Student: What surface of the target does this nanobody cover?

Tutor: A mostly helical patch on a Bacteroidota transposase, mixing charged and hydrophobic side chains. Every structure and binding verdict here comes from computation, not measurement.

Student: The target sequence is MVKQLHKRTPQEKEKIILDIRSLGVIAGCRKHGISKSLYYYWVNKYQASGIEGLEDRRGKNMDAHIKRLEKEIRILKELLAKQELESKLKDELLKKKFGLPGKKEK

The starting nanobody is QVQLVESGGGLVQAGGSLRLSCAASGFDFSKYLMAWYRQAPGKEREWVAAISSSGGSTKYADSVKGRFTISRDNAKNTVYLQMNSLKPEDTAVYYCYVLLGGSYWGQGTQVTVSA

Tutor: Numbering is sequential along each chain, with no antibody scheme. Swaps are always in the binder, and each round is compared with the reference, the best design so far.

Student: First comes S52→K in CDR2, where serine grazes target E14 and L18. How does predicted affinity change?

Tutor: It falls sharply, and no reliable pose emerges. Lysine could pair with E14, but may be too long for the space or repelled by target K15.

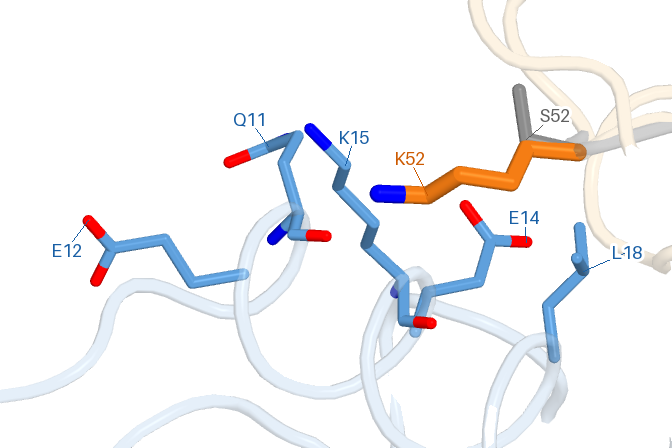
S52→K overlaid on the earlier pose near target E14, K15 and L18, with the old side chain gray, the new orange and target residues blue. Each close-up shows one of several predicted models, with close polar atoms joined by dashes; a bond that most other predictions lack is treated as absent in the text.

Student: Does S52→N, replacing that same serine, compromise predicted recognition?

Tutor: No, it improves. Asparagine packs against target E14 and hydrogen-bonds to it, while binder Y32 gains a bond to target S49's backbone. A short, neutral donor seems to suit this acidic neighbor. The reference now carries N52.

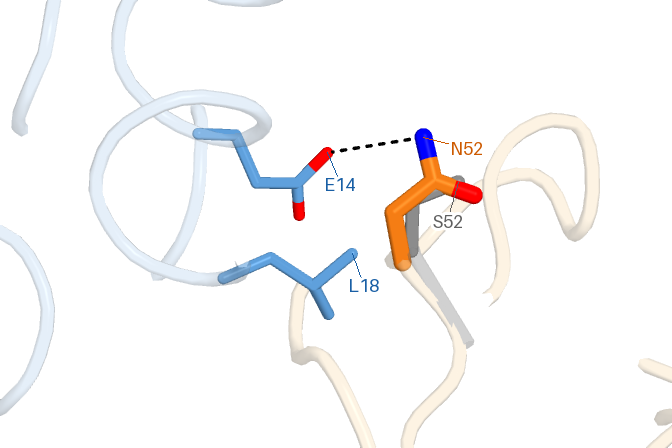
S52→N beside target E14 and L18.

Student: Next is Y32→N/I51→V. In CDR1, Y32 lies against target Y46, Q47, S49 and G50, bonding to the backbone of A48 through G50. Binder I51 brushes target L18. Should I expect binding to stay intact or change?

Tutor: Expect a change, much for the worse, with no dependable pose. Losing the ring's broad contact is a plausible cause, but valine may contribute too.

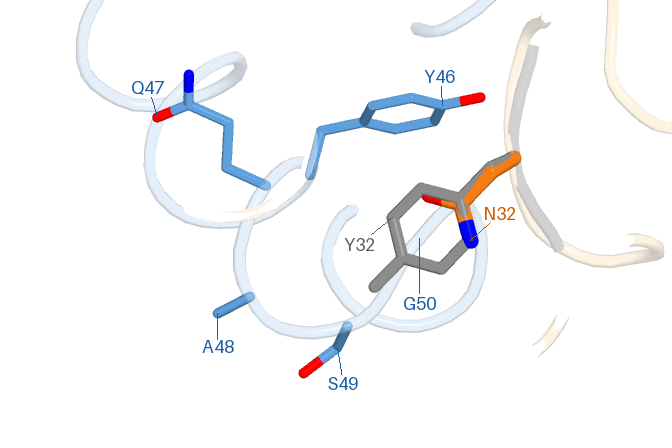
Y32→N overlaid on the earlier pose, beside target Y46 through G50.

Student: In CDR3, L100's backbone bonds to target Q47, which G101 hardly touches. Does L100→G/G101→L gain or lose predicted affinity?

Tutor: It loses a great deal, and the model finds no convincing placement. Moving the glycine may alter the turn this loop can make beside Q47, though the swaps can't be separated.

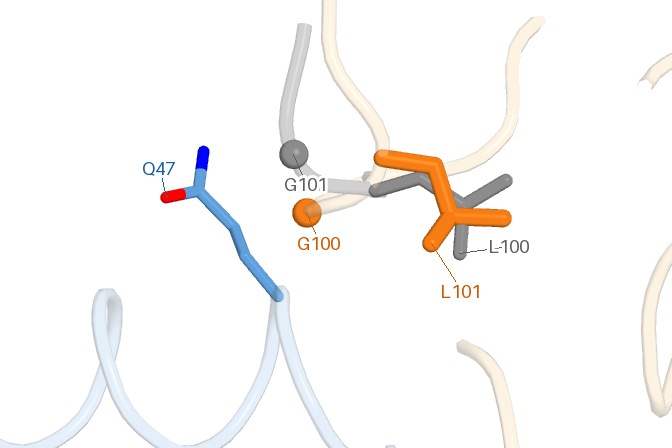
L100→G/G101→L overlaid on the earlier pose near target Q47.

Student: A50 in CDR2 rests on target L18. True or false: A50→W is predicted to favor binding.

Tutor: False; it strongly disfavors it, leaving the pose uncertain. Tryptophan is hydrophobic, like L18, but probably far too big for the space alanine fills.

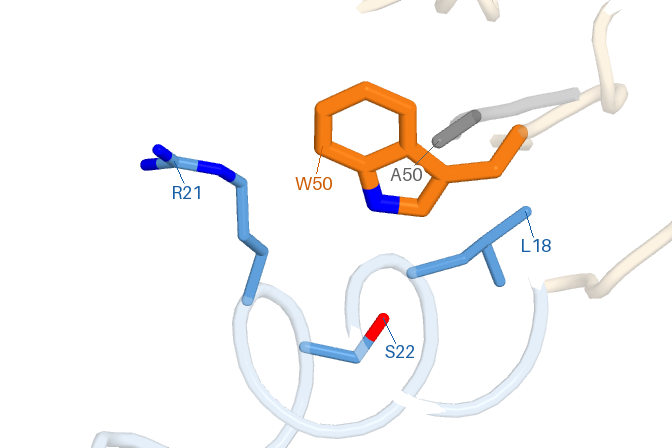
A50→W near target L18, R21 and S22.

Student: And A50→R, at that same contact with L18? Describe the predicted change.

Tutor: Affinity drops steeply, again without a trustworthy pose. Two chemically different large residues fare alike, which suggests size is the problem. Alanine stays.

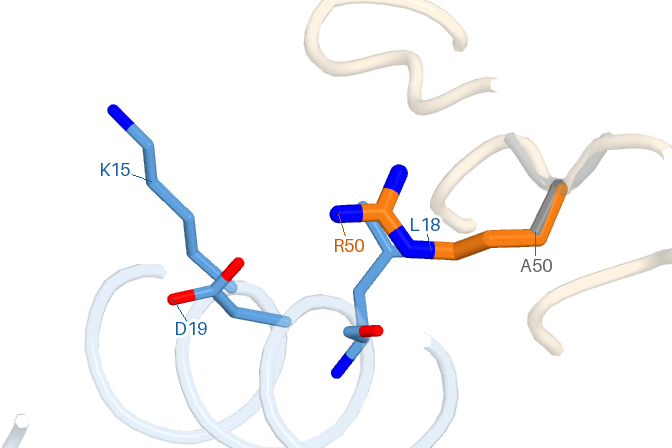
A50→R overlaid on the earlier pose near target K15, L18 and D19.

Student: L100 holds target Q47 through its backbone. Does L100→Y compromise recognition in the model?

Tutor: No, recognition improves, and Y100 joins the reference. The tyrosine only skims Q47, but binder G101 gains a backbone bond to that residue and binder Y97 packs against target R21. The benefit may be indirect, through how CDR3 sits.

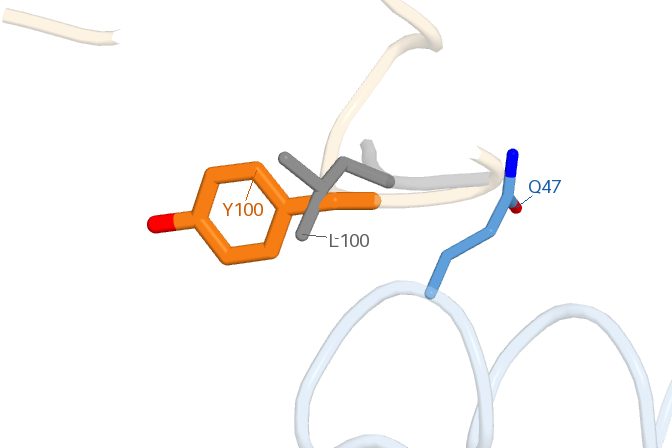
L100→Y beside target Q47.

Student: Binder K31 in CDR1 forms a salt bridge with target E52, packs against it and target I51, and bonds backbone to backbone with the latter. Should I expect K31→N to leave binding intact?

Tutor: No, expect it to become much weaker. Asparagine keeps the packing and backbone bond but cannot form the salt bridge, so the charge probably matters. Binder L99 also loses contact with target V43 and Y46, and G101 its bond to Q47.

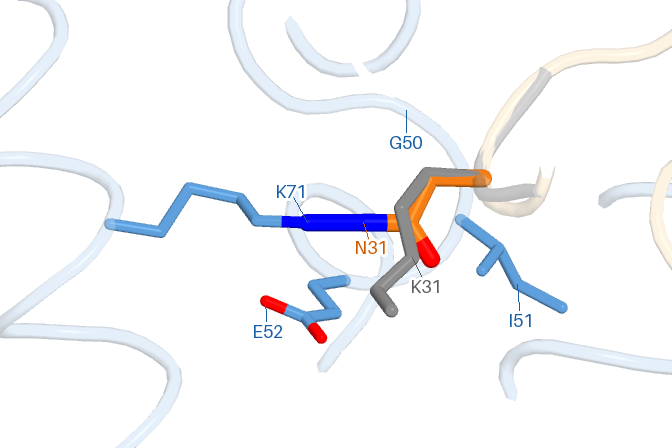
K31→N near target G50, I51 and E52, with the old binder overlaid on the new pose.

Student: L33 in CDR1 packs against target Y46 and bonds to it through the backbone. Does L33→M gain or lose predicted affinity?

Tutor: Neither; it is about the same. Flexible methionine keeps both interactions and also reaches target I17 and L18, but the extra contact brings no clear benefit. The reference keeps leucine.

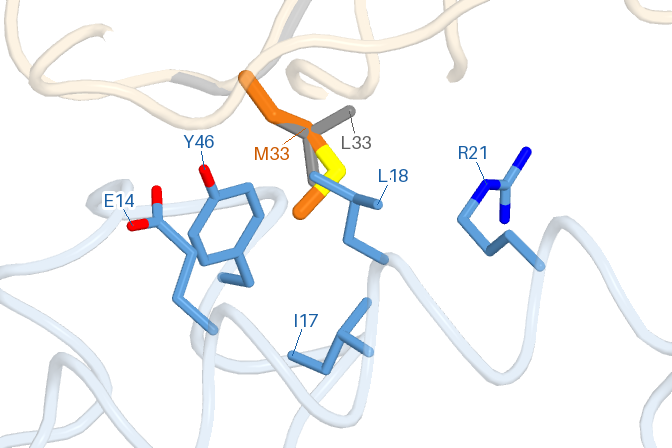
L33→M near target I17, L18 and Y46, with the old binder overlaid on the new pose.

Student: Now L33→M/S57→F. L33 sits on target Y46, and S57 in CDR2 just brushes target K15 and L18. True or false: the pair should favor binding.

Tutor: True, by prediction, and both enter the reference. M33 again reaches I17 and L18, F57 packs against K15 and L18, and binder K59 gains a hydrogen bond to target S22. Since methionine alone changed little, phenylalanine probably supplies the gain, covering the leucine and the lysine's hydrocarbon stem.

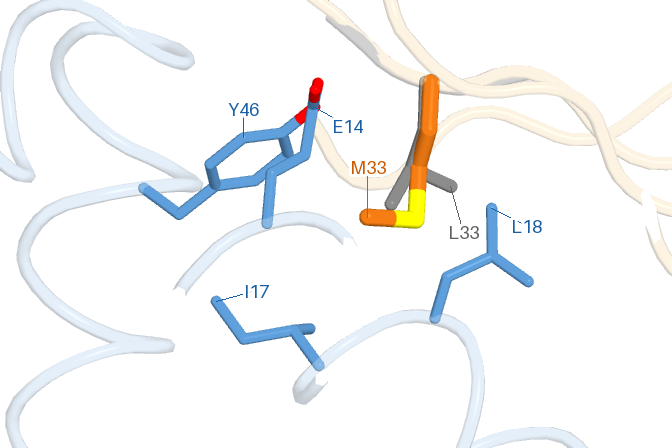
L33→M beside target E14, I17, L18 and Y46.

Student: M33 contacts target I17, L18 and Y46, while S53 in CDR2 bonds to target E14 through both backbone and side chain. What does M33→Y/S53→R do to predicted affinity?

Tutor: It falls a long way, and no credible pose remains. Arginine complements E14 in charge but may not reproduce serine's close bonding. Tyrosine adds bulk too, so either could be responsible.

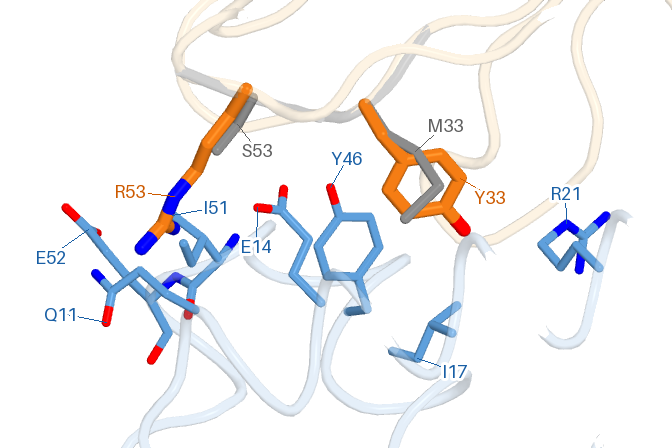
M33→Y/S53→R overlaid on the earlier pose near target E14, I17, R21 and Y46.

Student: F57 covers target K15 and L18, and L99 in CDR3 leans on target R21 and Q47. Does F57→S/L99→F compromise predicted recognition?

Tutor: Yes, it does. F99 adds contact with target V43 and Y46, but S57 only grazes its neighbors, binder A50 leaves L18, and K59 leaves S22. Giving up F57 likely costs something, and the new ring doesn't compensate; its own effect is unresolved.

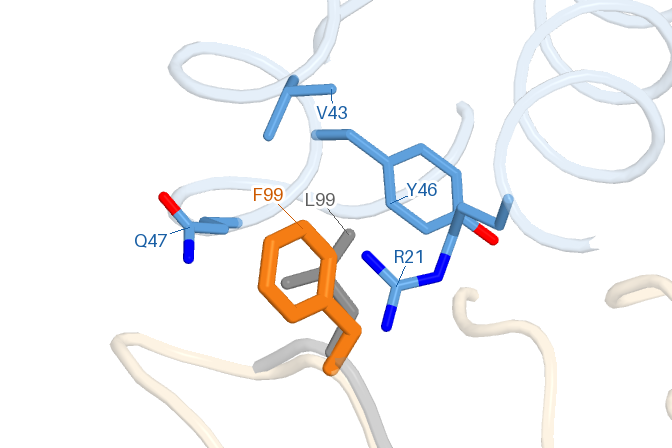
L99→F among target R21, V43, Y46 and Q47.

Student: Take S53→K/L99→I, with S53 bonded to target E14 and L99 against target R21 and Q47. Should I expect binding to stay intact or change?

Tutor: Expect a large change for the worse, with no settled pose. Both variants with a long, positive residue at 53 have fared badly, which casts suspicion there, although isoleucine's branching near the backbone could also hurt.

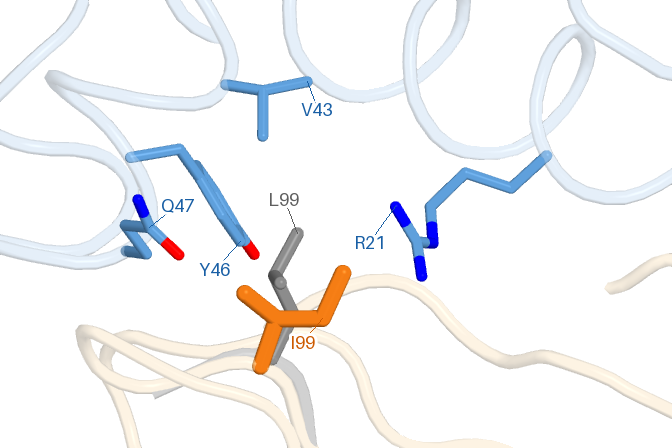
L99→I overlaid on the earlier pose near target R21, V43, Y46 and Q47.

Student: Binder I51 lightly touches target L18, and N52 packs and hydrogen-bonds with target E14. Does I51→L/N52→D gain or lose predicted affinity?

Tutor: It loses heavily, and the placement is unreliable. Aspartate replaces a hydrogen-bond donor with a negative charge beside glutamate, so repulsion is a reasonable guess. The leucine's share is unknown.

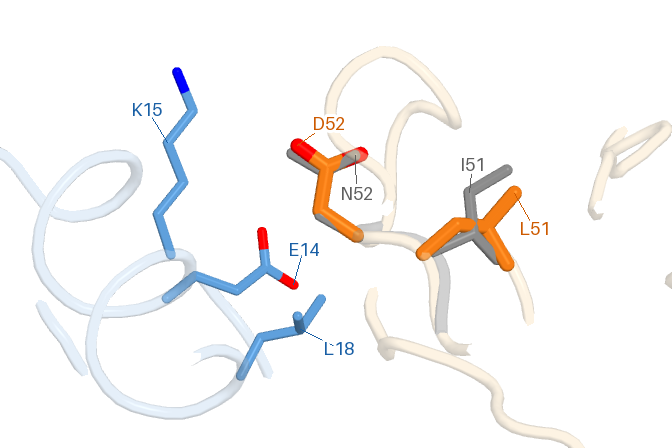
I51→L/N52→D near target E14, K15 and L18.

Student: Y32 packs along target Y46, Q47, S49 and G50, with hydrogen bonds to the backbone there. True or false: Y32→F is predicted to favor binding.

Tutor: False; binding is essentially unaffected. Phenylalanine loses the hydrogen bonds but keeps the packing, suggesting that the ring matters more than the hydroxyl. The reference retains tyrosine.

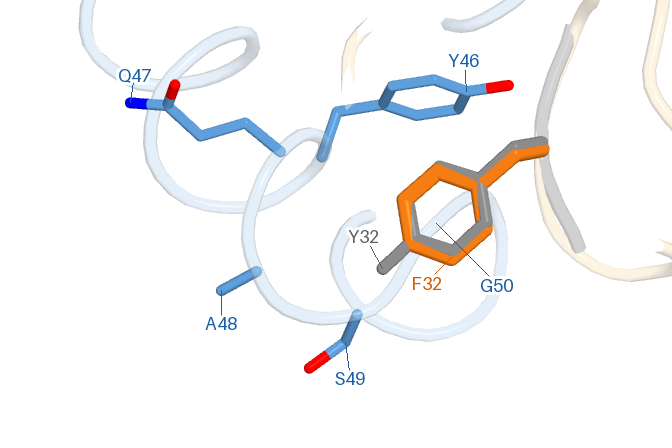
Y32→F beside target Y46 through G50.

Student: Y32→R/G102→D changes that same ring and a CDR3 glycine whose backbone bonds to target Q47. Describe the predicted change.

Tutor: Affinity falls sharply. R32 bonds to the backbone of target Y46, Q47 and A48, but packs only against S49 and G50. D102 makes no lasting contact, and binder K59 loses its packing on target D19 and its hold on S22. Hydrogen bonds may be a poor substitute for the ring, though aspartate could also disturb CDR3.

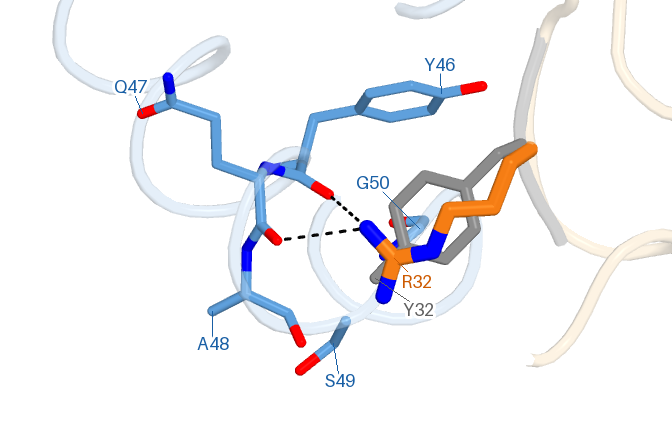
Y32→R beside target Y46 through G50.

Student: Binder K31 pairs with target E52, and M33 touches target I17, L18 and Y46. Does K31→L/M33→Y compromise predicted recognition?

Tutor: Yes, though less severely than the previous round. L31 keeps the backbone bond to target I51 and packs against it and E52, but the salt bridge is gone. Y33 gives up I17 while gaining packing and a hydrogen bond with target R21, and binder K59 loses its bond to S22. The missing charge is a likely contributor, as with K31→N, but tyrosine's effect isn't isolated.

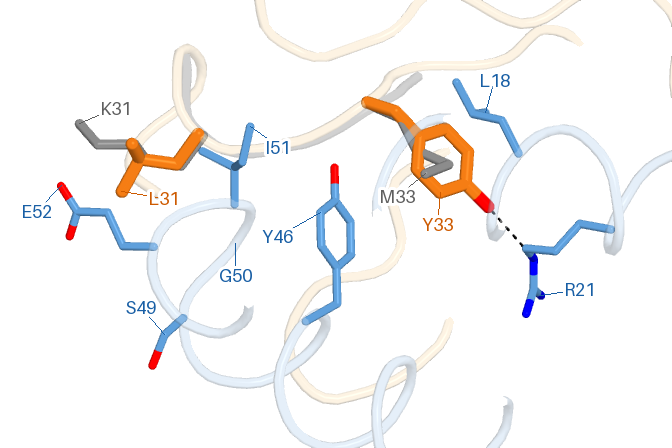
K31→L/M33→Y near target L18, R21, Y46, I51 and E52.

Student: Which design comes out best overall?

Tutor: The one carrying L33→M/S52→N/S57→F/L100→Y. It is predicted to bind far better than the start, with a confidently modelled interface.

Its sequence is QVQLVESGGGLVQAGGSLRLSCAASGFDFSKYMMAWYRQAPGKEREWVAAINSSGGFTKYADSVKGRFTISRDNAKNTVYLQMNSLKPEDTAVYYCYVLYGGSYWGQGTQVTVSA

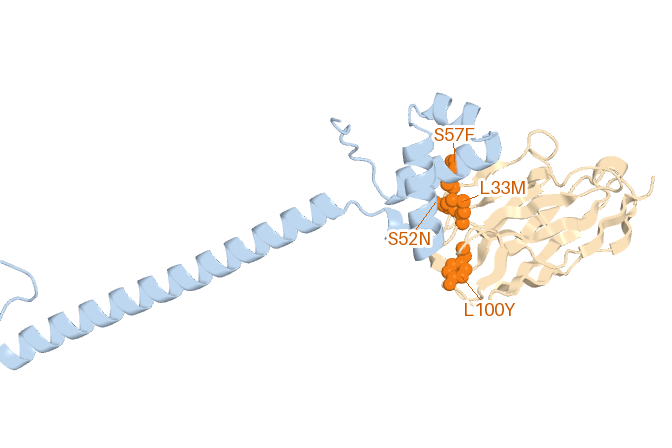
The whole final complex, target pale blue and binder pale orange, with side chains that differ from the start as orange spheres.

Student: So what does this target want from a binder?

Tutor: In CDR1, the predictions favor a positive charge at 31 for target E52, an aromatic ring at 32 along target Y46 through G50, and leucine or methionine at 33 against Y46. In CDR2, they favor small alanine at 50 and phenylalanine at 57 around target L18, with short, neutral hydrogen-bond donors at 52 and 53 for target E14. Binder K59's salt bridge to target D19 and Y97's bond to target R21 persist, though neither position was varied. In CDR3, they favor tyrosine at 100, while the best design keeps leucine at 99 and glycines at 101 and 102, whose backbones hold target Q47.

They argue against bulk at 50, lysine at 52 and losing the charge at 31. Less certainly, since the swaps came in pairs, they disfavor aspartate at 52, long positive residues at 53, removing the ring at 32 and replacing those CDR3 glycines.